Editing a minibinder against a phospholipid N-methyltransferase

The target is a phospholipid N-methyltransferase from Gammaproteobacteria.

Target sequence: MQSSARFLKKFLDSPATVGSIIPSSRMLVSAMLSPVDWARAETIVELGAGTGVITRAIEGRRRSDSTFLAFESDPQMRAELGRRYPDALLEDDAFHMHAALERRGLENADCVISGLPFANFPRNQQAGLITAIHDALRPGGLFVAFQYTRQLQPYLDSTYGDIARRLVLFNVPPALVYICRKGE

Starting binder: QDQSIEEADEQFAEYKKRADRIASLAESAEEKGEISKDIAERVKALLKKQVDNNREFVEEYKKENQ

Predicted complex (target, then binder):
Amino acid sequence: MQSSARFLKKFLDSPATVGSIIPSSRMLVSAMLSPVDWARAETIVELGAGTGVITRAIEGRRRSDSTFLAFESDPQMRAELGRRYPDALLEDDAFHMHAALERRGLENADCVISGLPFANFPRNQQAGLITAIHDALRPGGLFVAFQYTRQLQPYLDSTYGDIARRLVLFNVPPALVYICRKGE
Amino acid sequence: QDQSIEEADEQFAEYKKRADRIASLAESAEEKGEISKDIAERVKALLKKQVDNNREFVEEYKKENQ
């Protein structure tokens, strides 16, 4: 049957289906966003928005009266995000997220959701960003990030007292989702 | 709470089950002449590689939760 052959050939051609029967971004995004109390989240920050895969899912879950800041350093990607998501507040520099919140009259974030490739930063910048995220969160606020390695674990352990981890095997490559809660 | 070791094992079992279904589809499609032997073997090799990678990822997770 043509449908079986077409499926199998697409499977070989598509990196997204190589290790997954279900689109990998859907499973990862669900694991990242399900811990957030969307009914109560008033200020949401996304770091490393990229092409907007997680951005789209945040927009579908957040309250219409919530504030959403999306950080992306690449100006072309950021311009595309602005066109696609006109209600999102675009920012360019995750390392200055607290200043970005202050400029908009916001004291803190209820959650920070990150697609940033922390492993690509120098170690001192990884630690600094983890601290900056913690400082930007309200007491009891949530930081969620996915990583392909455990490189981030020591910095998370030293900064957050409540860390949970979830495996996402339906992803290429498989991922670990860190769910970190700031103390009250 | 961390995802439990049992939950991690269940996720891997589901992943492997779906991979096995695709491998069976490839074998059936080859037998029917719908795909070449080369395509069927490449599908199965790719599935084996991904299953092995995921098994290693789960085993490393379990070491950290001990």
């Amino acid at each position: 049957m043509q449908s079986s052959a077409r499926f199998l050939k697409k499977f070989l051609d598509s990196p997204a289906t190589v290790g997954s029967i279900i689109p990998s971004s859907r499973m990862l995004v669900s694991a990242m966003l399900s811990p957030v109390d969307w009914a109560r989240a008033e200020t949401i920050v996304e770091l490393g928005a990229g092409t907007g895969v997680i951005t789209r899912a945040i927009e579908g879950r957040r309250r219409s009266d919530s504030t959403f800041l999306a950080f992306e350093s690449d100006p072309q990607m950021r311009a595309e995000l602005g066109r696609r998501y006109p209600d999102a507040l675009l920012e360019d520099d995750a390392f200055h997220m607290h200043a970005a919140l202050e400029r908009r009259g916001l004291e803190n974030a209820d959650c920070v959701i990150s697609g940033l490739p922390f492993a690509n930063f120098p170690r001192n910048q990884q630690a600094g960003l983890i601290t900056a995220i913690h400082d930007a969160l309200r007491p009891g606020g949530l930081f969620v990030a996915f990583q392909y390695t455990r490189q981030l674990q020591p910095y998370l352990d030293s900064t957050y007292g409540d860390i949970a981890r979830r495996l996402v095997l339906f992803n290429v490559p498989p991922a670990l989702v860190y769910i970190c809660r700031k103390g009250e | 709470q961390d995802q439990s070791i049992e939950e991690a094992d269940e996720q891997f079992a589901e992943y492997k089950k779906r991979a096995d279904r695709i491998a069976s589809l490839a074998e059936s499609a080859e037998e029917k002449g719908e795909i070449s032997k080369d395509i069927a073997e490449r599908v199965k090799a790719l599935l084996k590689k991904q299953v092995d990678n995921n098994r290693e990822f789960v085993e490393e997770y379990k070491k950290e939760n001990q």

All structures and outcomes here are computed predictions, and none has been checked by experiment.

Q: The starting binder is the first reference. Its E27, in helix 1, has no lasting contact with the target. What does E27D do?

A: The edit is predicted to be harmless, and the reference stays. D27 keeps the negative charge and also has no steady partner, which probably explains the lack of effect.

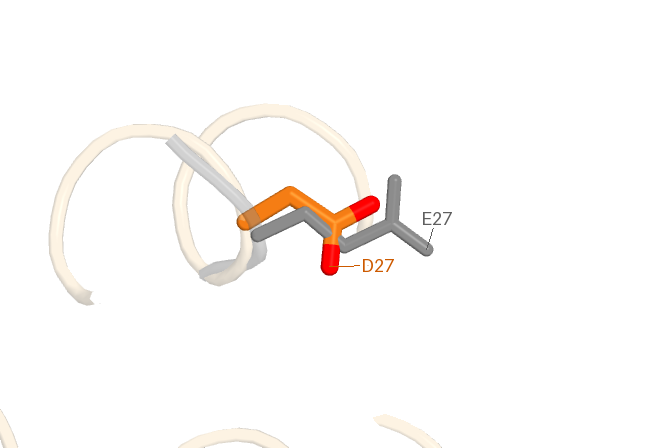
E27D, with the old side chain gray and the new one orange; target residues, blue in close-ups, are too distant to appear here. Here and below, any dashes link polar atoms that lie close in one sampled model; the text follows the consensus of the predictions, so the two can differ.

Q: Binder Q1 grazes target A164 and R165, while F12 in helix 1 rests on target L169. How does Q1E + F12W fare?

A: The modelled interface holds about level, so neither edit is kept. E1 makes a backbone hydrogen bond to target R166. W12 still meets only target L169, suggesting that the larger ring finds little more to cover.

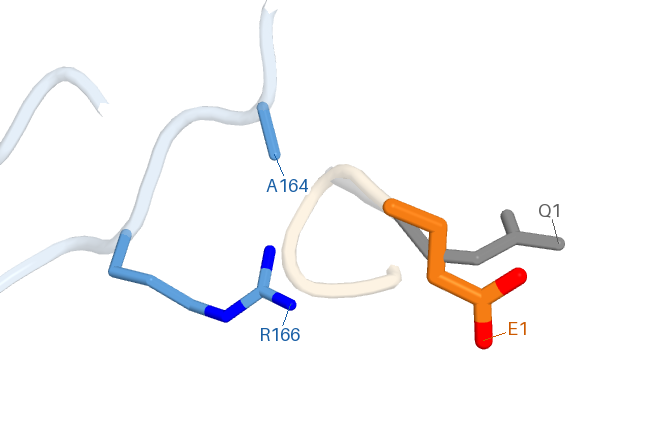
Q1E beside target A164 and R166.

Q: In helix 2, binder N54 touches target L169 and hydrogen-bonds to its backbone, and Y61 lies against target L167 and L176. What follows from N54D + Y61P?

A: The pair is predicted to be very harmful, and the binder can no longer be placed reliably. Proline tends to break helices, and aspartate lacks asparagine's hydrogen-bond donor, so either edit could be responsible.

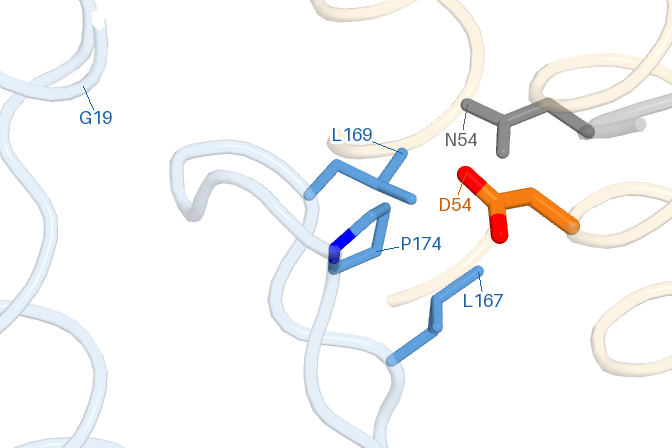
N54D with target G19, L167, L169 and P174.

Q: Q3, in the binder's N-terminal loop, pairs backbone to backbone with target R165, touches R166 and L167 on that strand, and hydrogen-bonds to the L167 backbone. What about Q3L?

A: The modelled interface deteriorates. L3 has no stable contact, and binder D2 loses its hydrogen bond and salt bridge to target R165. New bonds from binder S4 and E7 apparently do not compensate. Branched leucine may fit poorly along the strand and unsettle the loop.

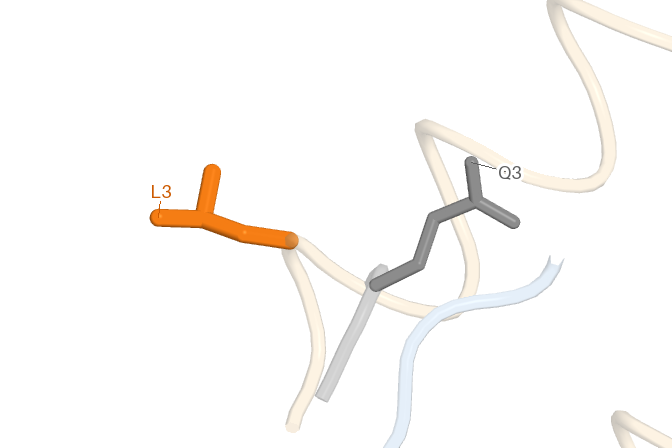
Q3L, with the earlier binder overlaid on the new pose and no target residue near enough to draw.

Q: Binder Y15 in helix 1 contacts target G19, L169 and F170, and Q50 in helix 2 contacts target V18. What does Y15F + Q50R bring?

A: This candidate is predicted to be helpful and becomes the reference. F15 keeps target L169 and F170, while R50 reaches target V172. A ring without a hydroxyl may suit that nonpolar loop, as may arginine's long aliphatic stem, but the two effects cannot be separated.

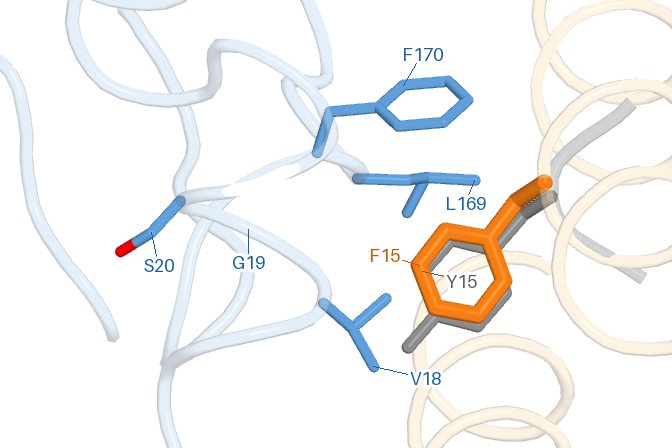
Y15F among target V18, G19, S20, L169 and F170.

Q: Binder Y61 now sits against target R165, L167 and L176. What happens with Y61W?

A: The modelled interface improves, and W61 joins the reference. It touches the same residues, so the broader indole probably covers the leucines and the arginine stem more fully. Nearby, binder E60 gains a salt bridge to target R150.

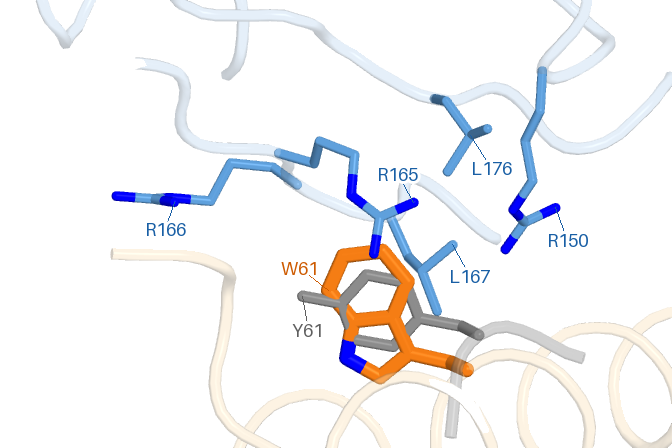
Y61W with target R150, R165, R166, L167 and L176.

Q: Binder N54 bonds to the backbone of target L169, and W61 covers target R165, L167 and L176. How does N54Y + W61Q compare?

A: It is predicted to be severely harmful, leaving no trustworthy binding arrangement. Tyrosine may be too bulky for the asparagine's place, and glutamine gives up the aromatic surface. The share of each is unknown.

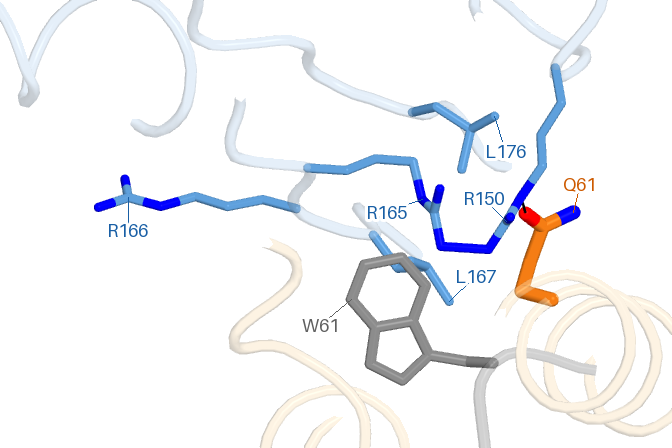
W61Q near target R150, R165, R166, L167 and L176.

Q: Binder D2 forms a salt bridge and a hydrogen bond with target R165. Q11 in helix 1 bonds to the backbone of target L167 and L169 and touches F170. What comes of D2E + Q11L?

A: The modelled interface deteriorates sharply. E2 preserves the aspartate's contacts, whereas L11 lies against target L167, L169 and F170 without hydrogen bonding. Leaving those backbone groups without their partner is the likelier cause, though Q11L is not tried alone.

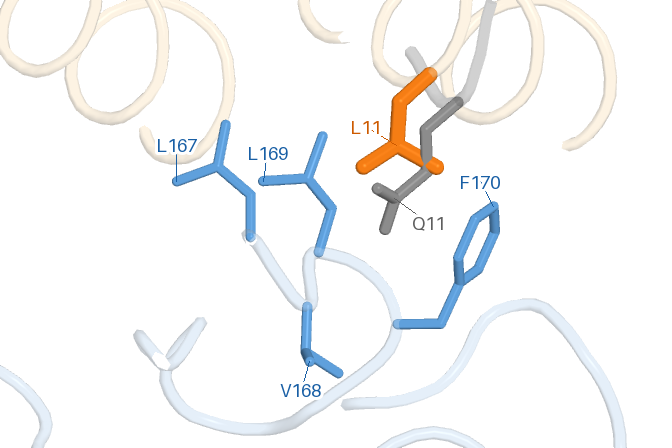
Q11L alongside target L167, V168, L169 and F170.

Q: What does W61D do by itself, replacing the binder's ring over target R165, L167 and L176?

A: The edit is predicted to be very harmful. D61 forms salt bridges with target R150 and R165 and still touches L167, but leaves L176. Binder D2 also loses its hold on target R165, perhaps through competition between the acids. Charge pairing seems a poor substitute for covering these leucines.

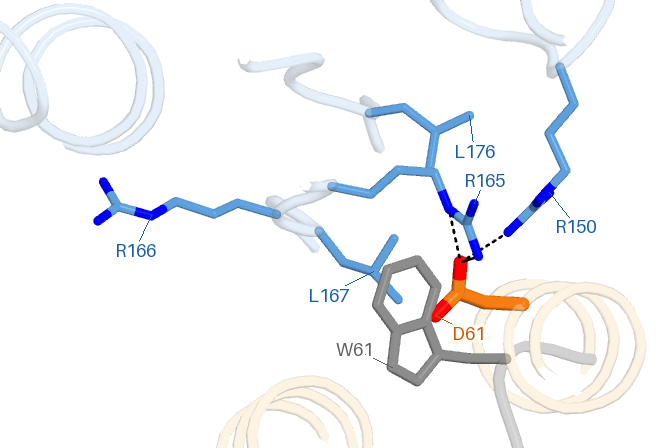
W61D with target R150, R165, R166, L167 and L176.

Q: Binder D2 pairs with target R165, and F15 contacts target I21, L169 and F170 in this reference. What is the effect of D2S + F15M?

A: The modelled interface deteriorates greatly. S2 keeps the hydrogen bond to target R165 but cannot form the salt bridge, and M15 retains only target F170. The lost charge and the lost ring could both matter.

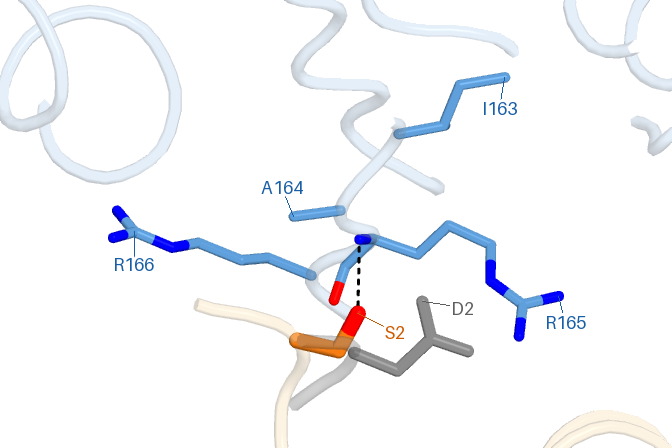
D2S next to target I163, A164, R165 and R166.

Q: Binder R50 leans on target V172, and W61 on target R165, L167 and L176. Where does R50V + W61L lead?

A: This candidate is predicted to be strongly harmful. V50 has no steady partner, and L61 keeps the target leucines but not R165. Both side chains may be too short. Far along the chain, binder Q3 also loses its bonds to the target strand.

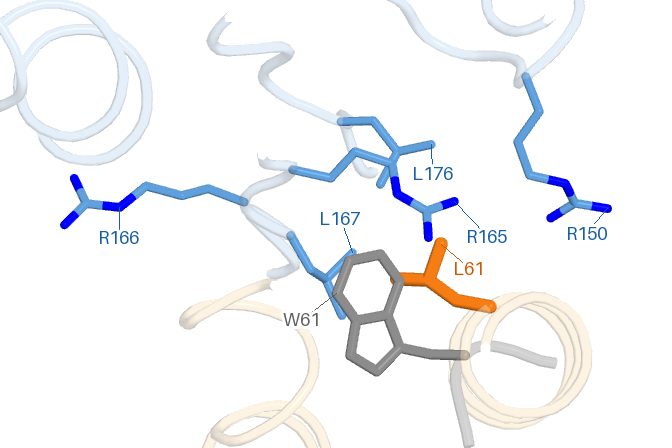
W61L facing target R150, R165, R166, L167 and L176.

Q: Binder Q3 runs along target R165 to L167, and I39 in helix 2 touches target K9. What about Q3K + I39L?

A: The modelled interface deteriorates badly. L39 shifts to target L12, K3 makes no lasting contact, and binder D2 lets go of target R165. The target's arginines may repel the lysine, although I39L could contribute too.

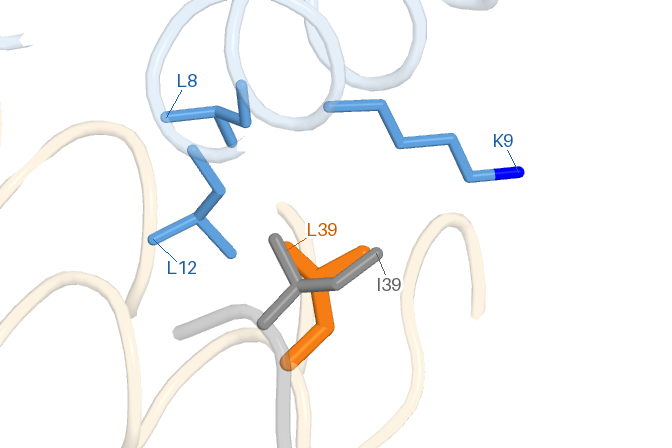
I39L beside target L8, K9 and L12.

Q: In the current reference, binder Q1 makes a backbone hydrogen bond to target R166. How does Q1Y fare?

A: It is predicted to be very harmful. Y1 lacks that bond and only brushes target A164. The ring may displace the chain's tip, but so small a change in contacts does not fully explain so large an effect.

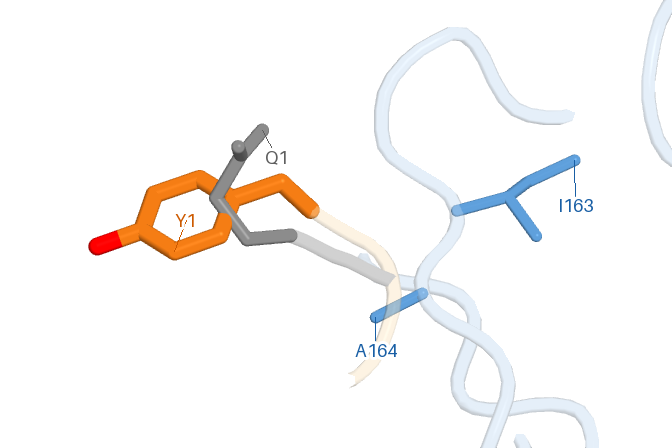
Q1Y near target I163 and A164.

Q: Binder Q3 bonds to target R165 and L167, while E64 in helix 2 forms salt bridges with target R150 and R165. What does Q3W + E64W do?

A: The modelled interface deteriorates steeply. W64 spreads over target R150, Q153, R165, L176 and Y178, but the salt bridges are gone. W3 only skims target R166, and binder D2 loses target R165. The added packing probably cannot repay these losses.

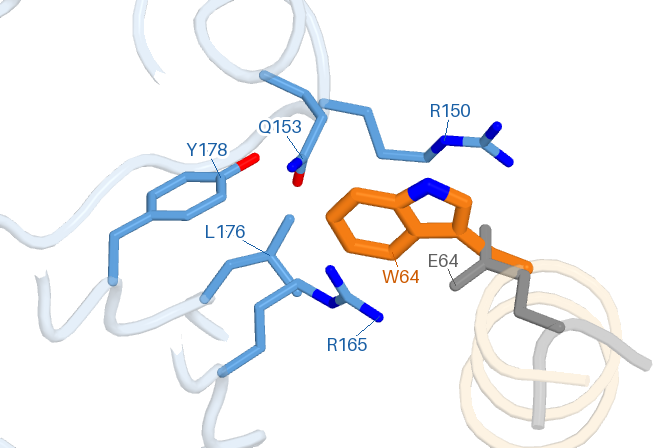
E64W among target R150, Q153, R165, L176 and Y178.

Q: Binder Q3 lies along target R165 to L167, and F57 in helix 2 meets target L169 and P174. What results from Q3M + F57I?

A: The pair is predicted to be helpful and becomes the reference. M3 gives up the hydrogen bond to target L167 but keeps the backbone pairing and the packing, while I57 adds contact with target L167. Binder E7 gains a salt bridge to target R166, and R50 a hydrogen bond to the backbone of target N171. Methionine, uncharged and slender like glutamine, may preserve the loop's fit, and isoleucine may nestle well between the leucines. Neither can take the credit alone.

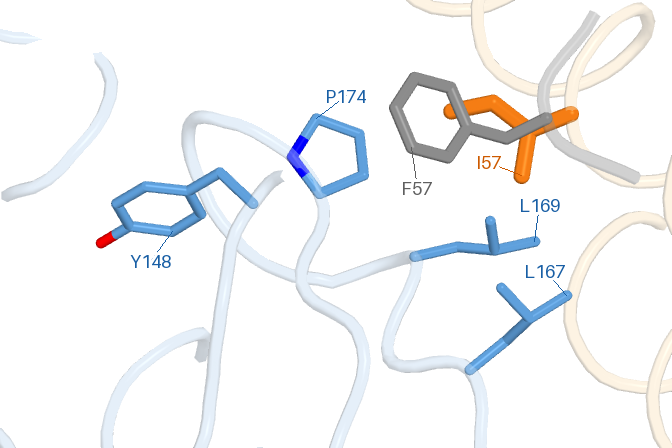
F57I with target Y148, L167, L169 and P174.

Q: Binder I57 contacts target L167, L169 and P174, and W61 contacts target R165, L167 and L176. How does I57A + W61Y compare?

A: The modelled interface deteriorates. A57 reaches only target P174, while Y61 keeps the ring's partners and adds a hydrogen bond to the backbone of target R165. The earlier Y61W result suggests that returning to tyrosine costs something, and alanine's reduced packing may add to it.

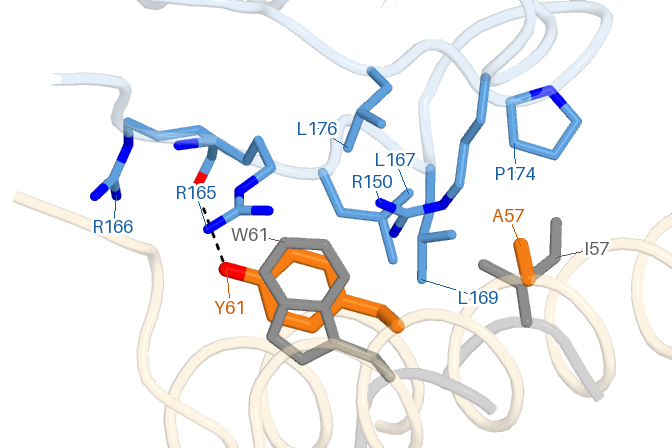
I57A + W61Y with target residues including R165, L167, L169, P174 and L176.

Q: Binder M3 pairs with target R165 and touches R166 and L167, and A26 in helix 1 sits against target L8. What happens with M3Y + A26L?

A: The candidate is predicted to be highly harmful, with no dependable placement from which to read contacts. Tyrosine may disrupt the loop, or leucine may crowd target L8.

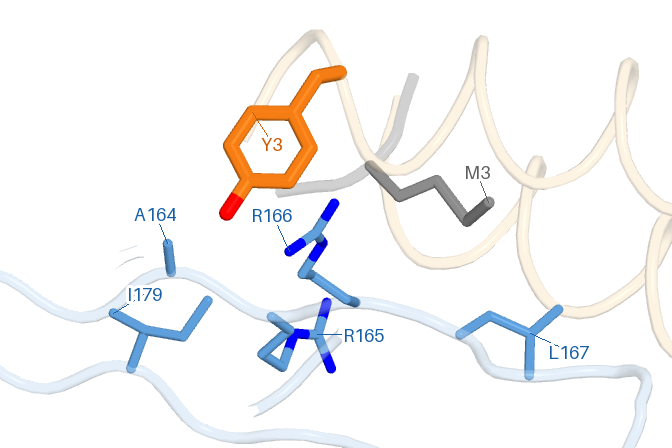
M3Y near target A164, R165, R166, L167 and I179.

The best design carries Q3M + Y15F + Q50R + F57I + Y61W. Its modelled interface improves greatly on the start and is predicted with confidence.

Final binder: QDMSIEEADEQFAEFKKRADRIASLAESAEEKGEISKDIAERVKALLKKRVDNNREIVEEWKKENQ

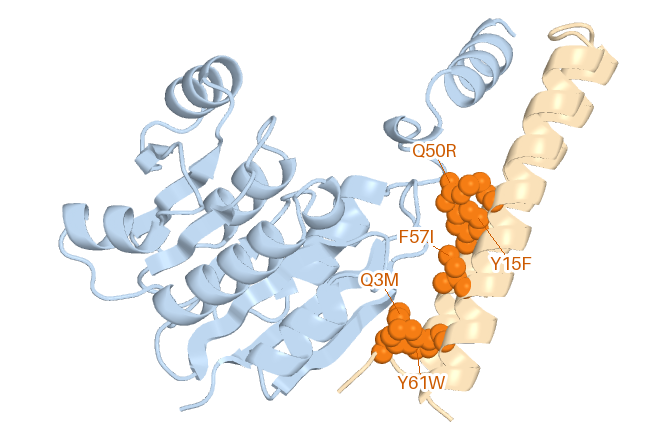
The final complex, with the target pale blue, the binder pale orange and the side chains that differ from the start as orange spheres.

The predictions favor a binder that follows the target's strand and loop from R165 to F170, bonding to the backbone and covering the nonpolar side chains. On the binder, that means an acid at position 2, a slender uncharged residue at 3, and amides at 11 and 54. The preferred cover is tryptophan at 61, the one gain isolated by a single edit, together with phenylalanine at 15 and isoleucine at 57. Binder R50 reaches the target loop, and E7 and E64 pair with target arginines.

Binder I22, L25, A26, V43, L46 and L47 supply a second hydrophobic patch against target F7, L8, F11 and L12, though these candidates say little about its preferences.

The predictions disfavor tyrosine at binder position 1, leucine at 3 and aspartate at 61. With less certainty, because the edits come in pairs, they also argue against aromatic or positive residues at 3, other non-aromatic residues at 61, alanine at 57, and trading hydrogen bonds or salt bridges for bulk at 11, 54 and 64.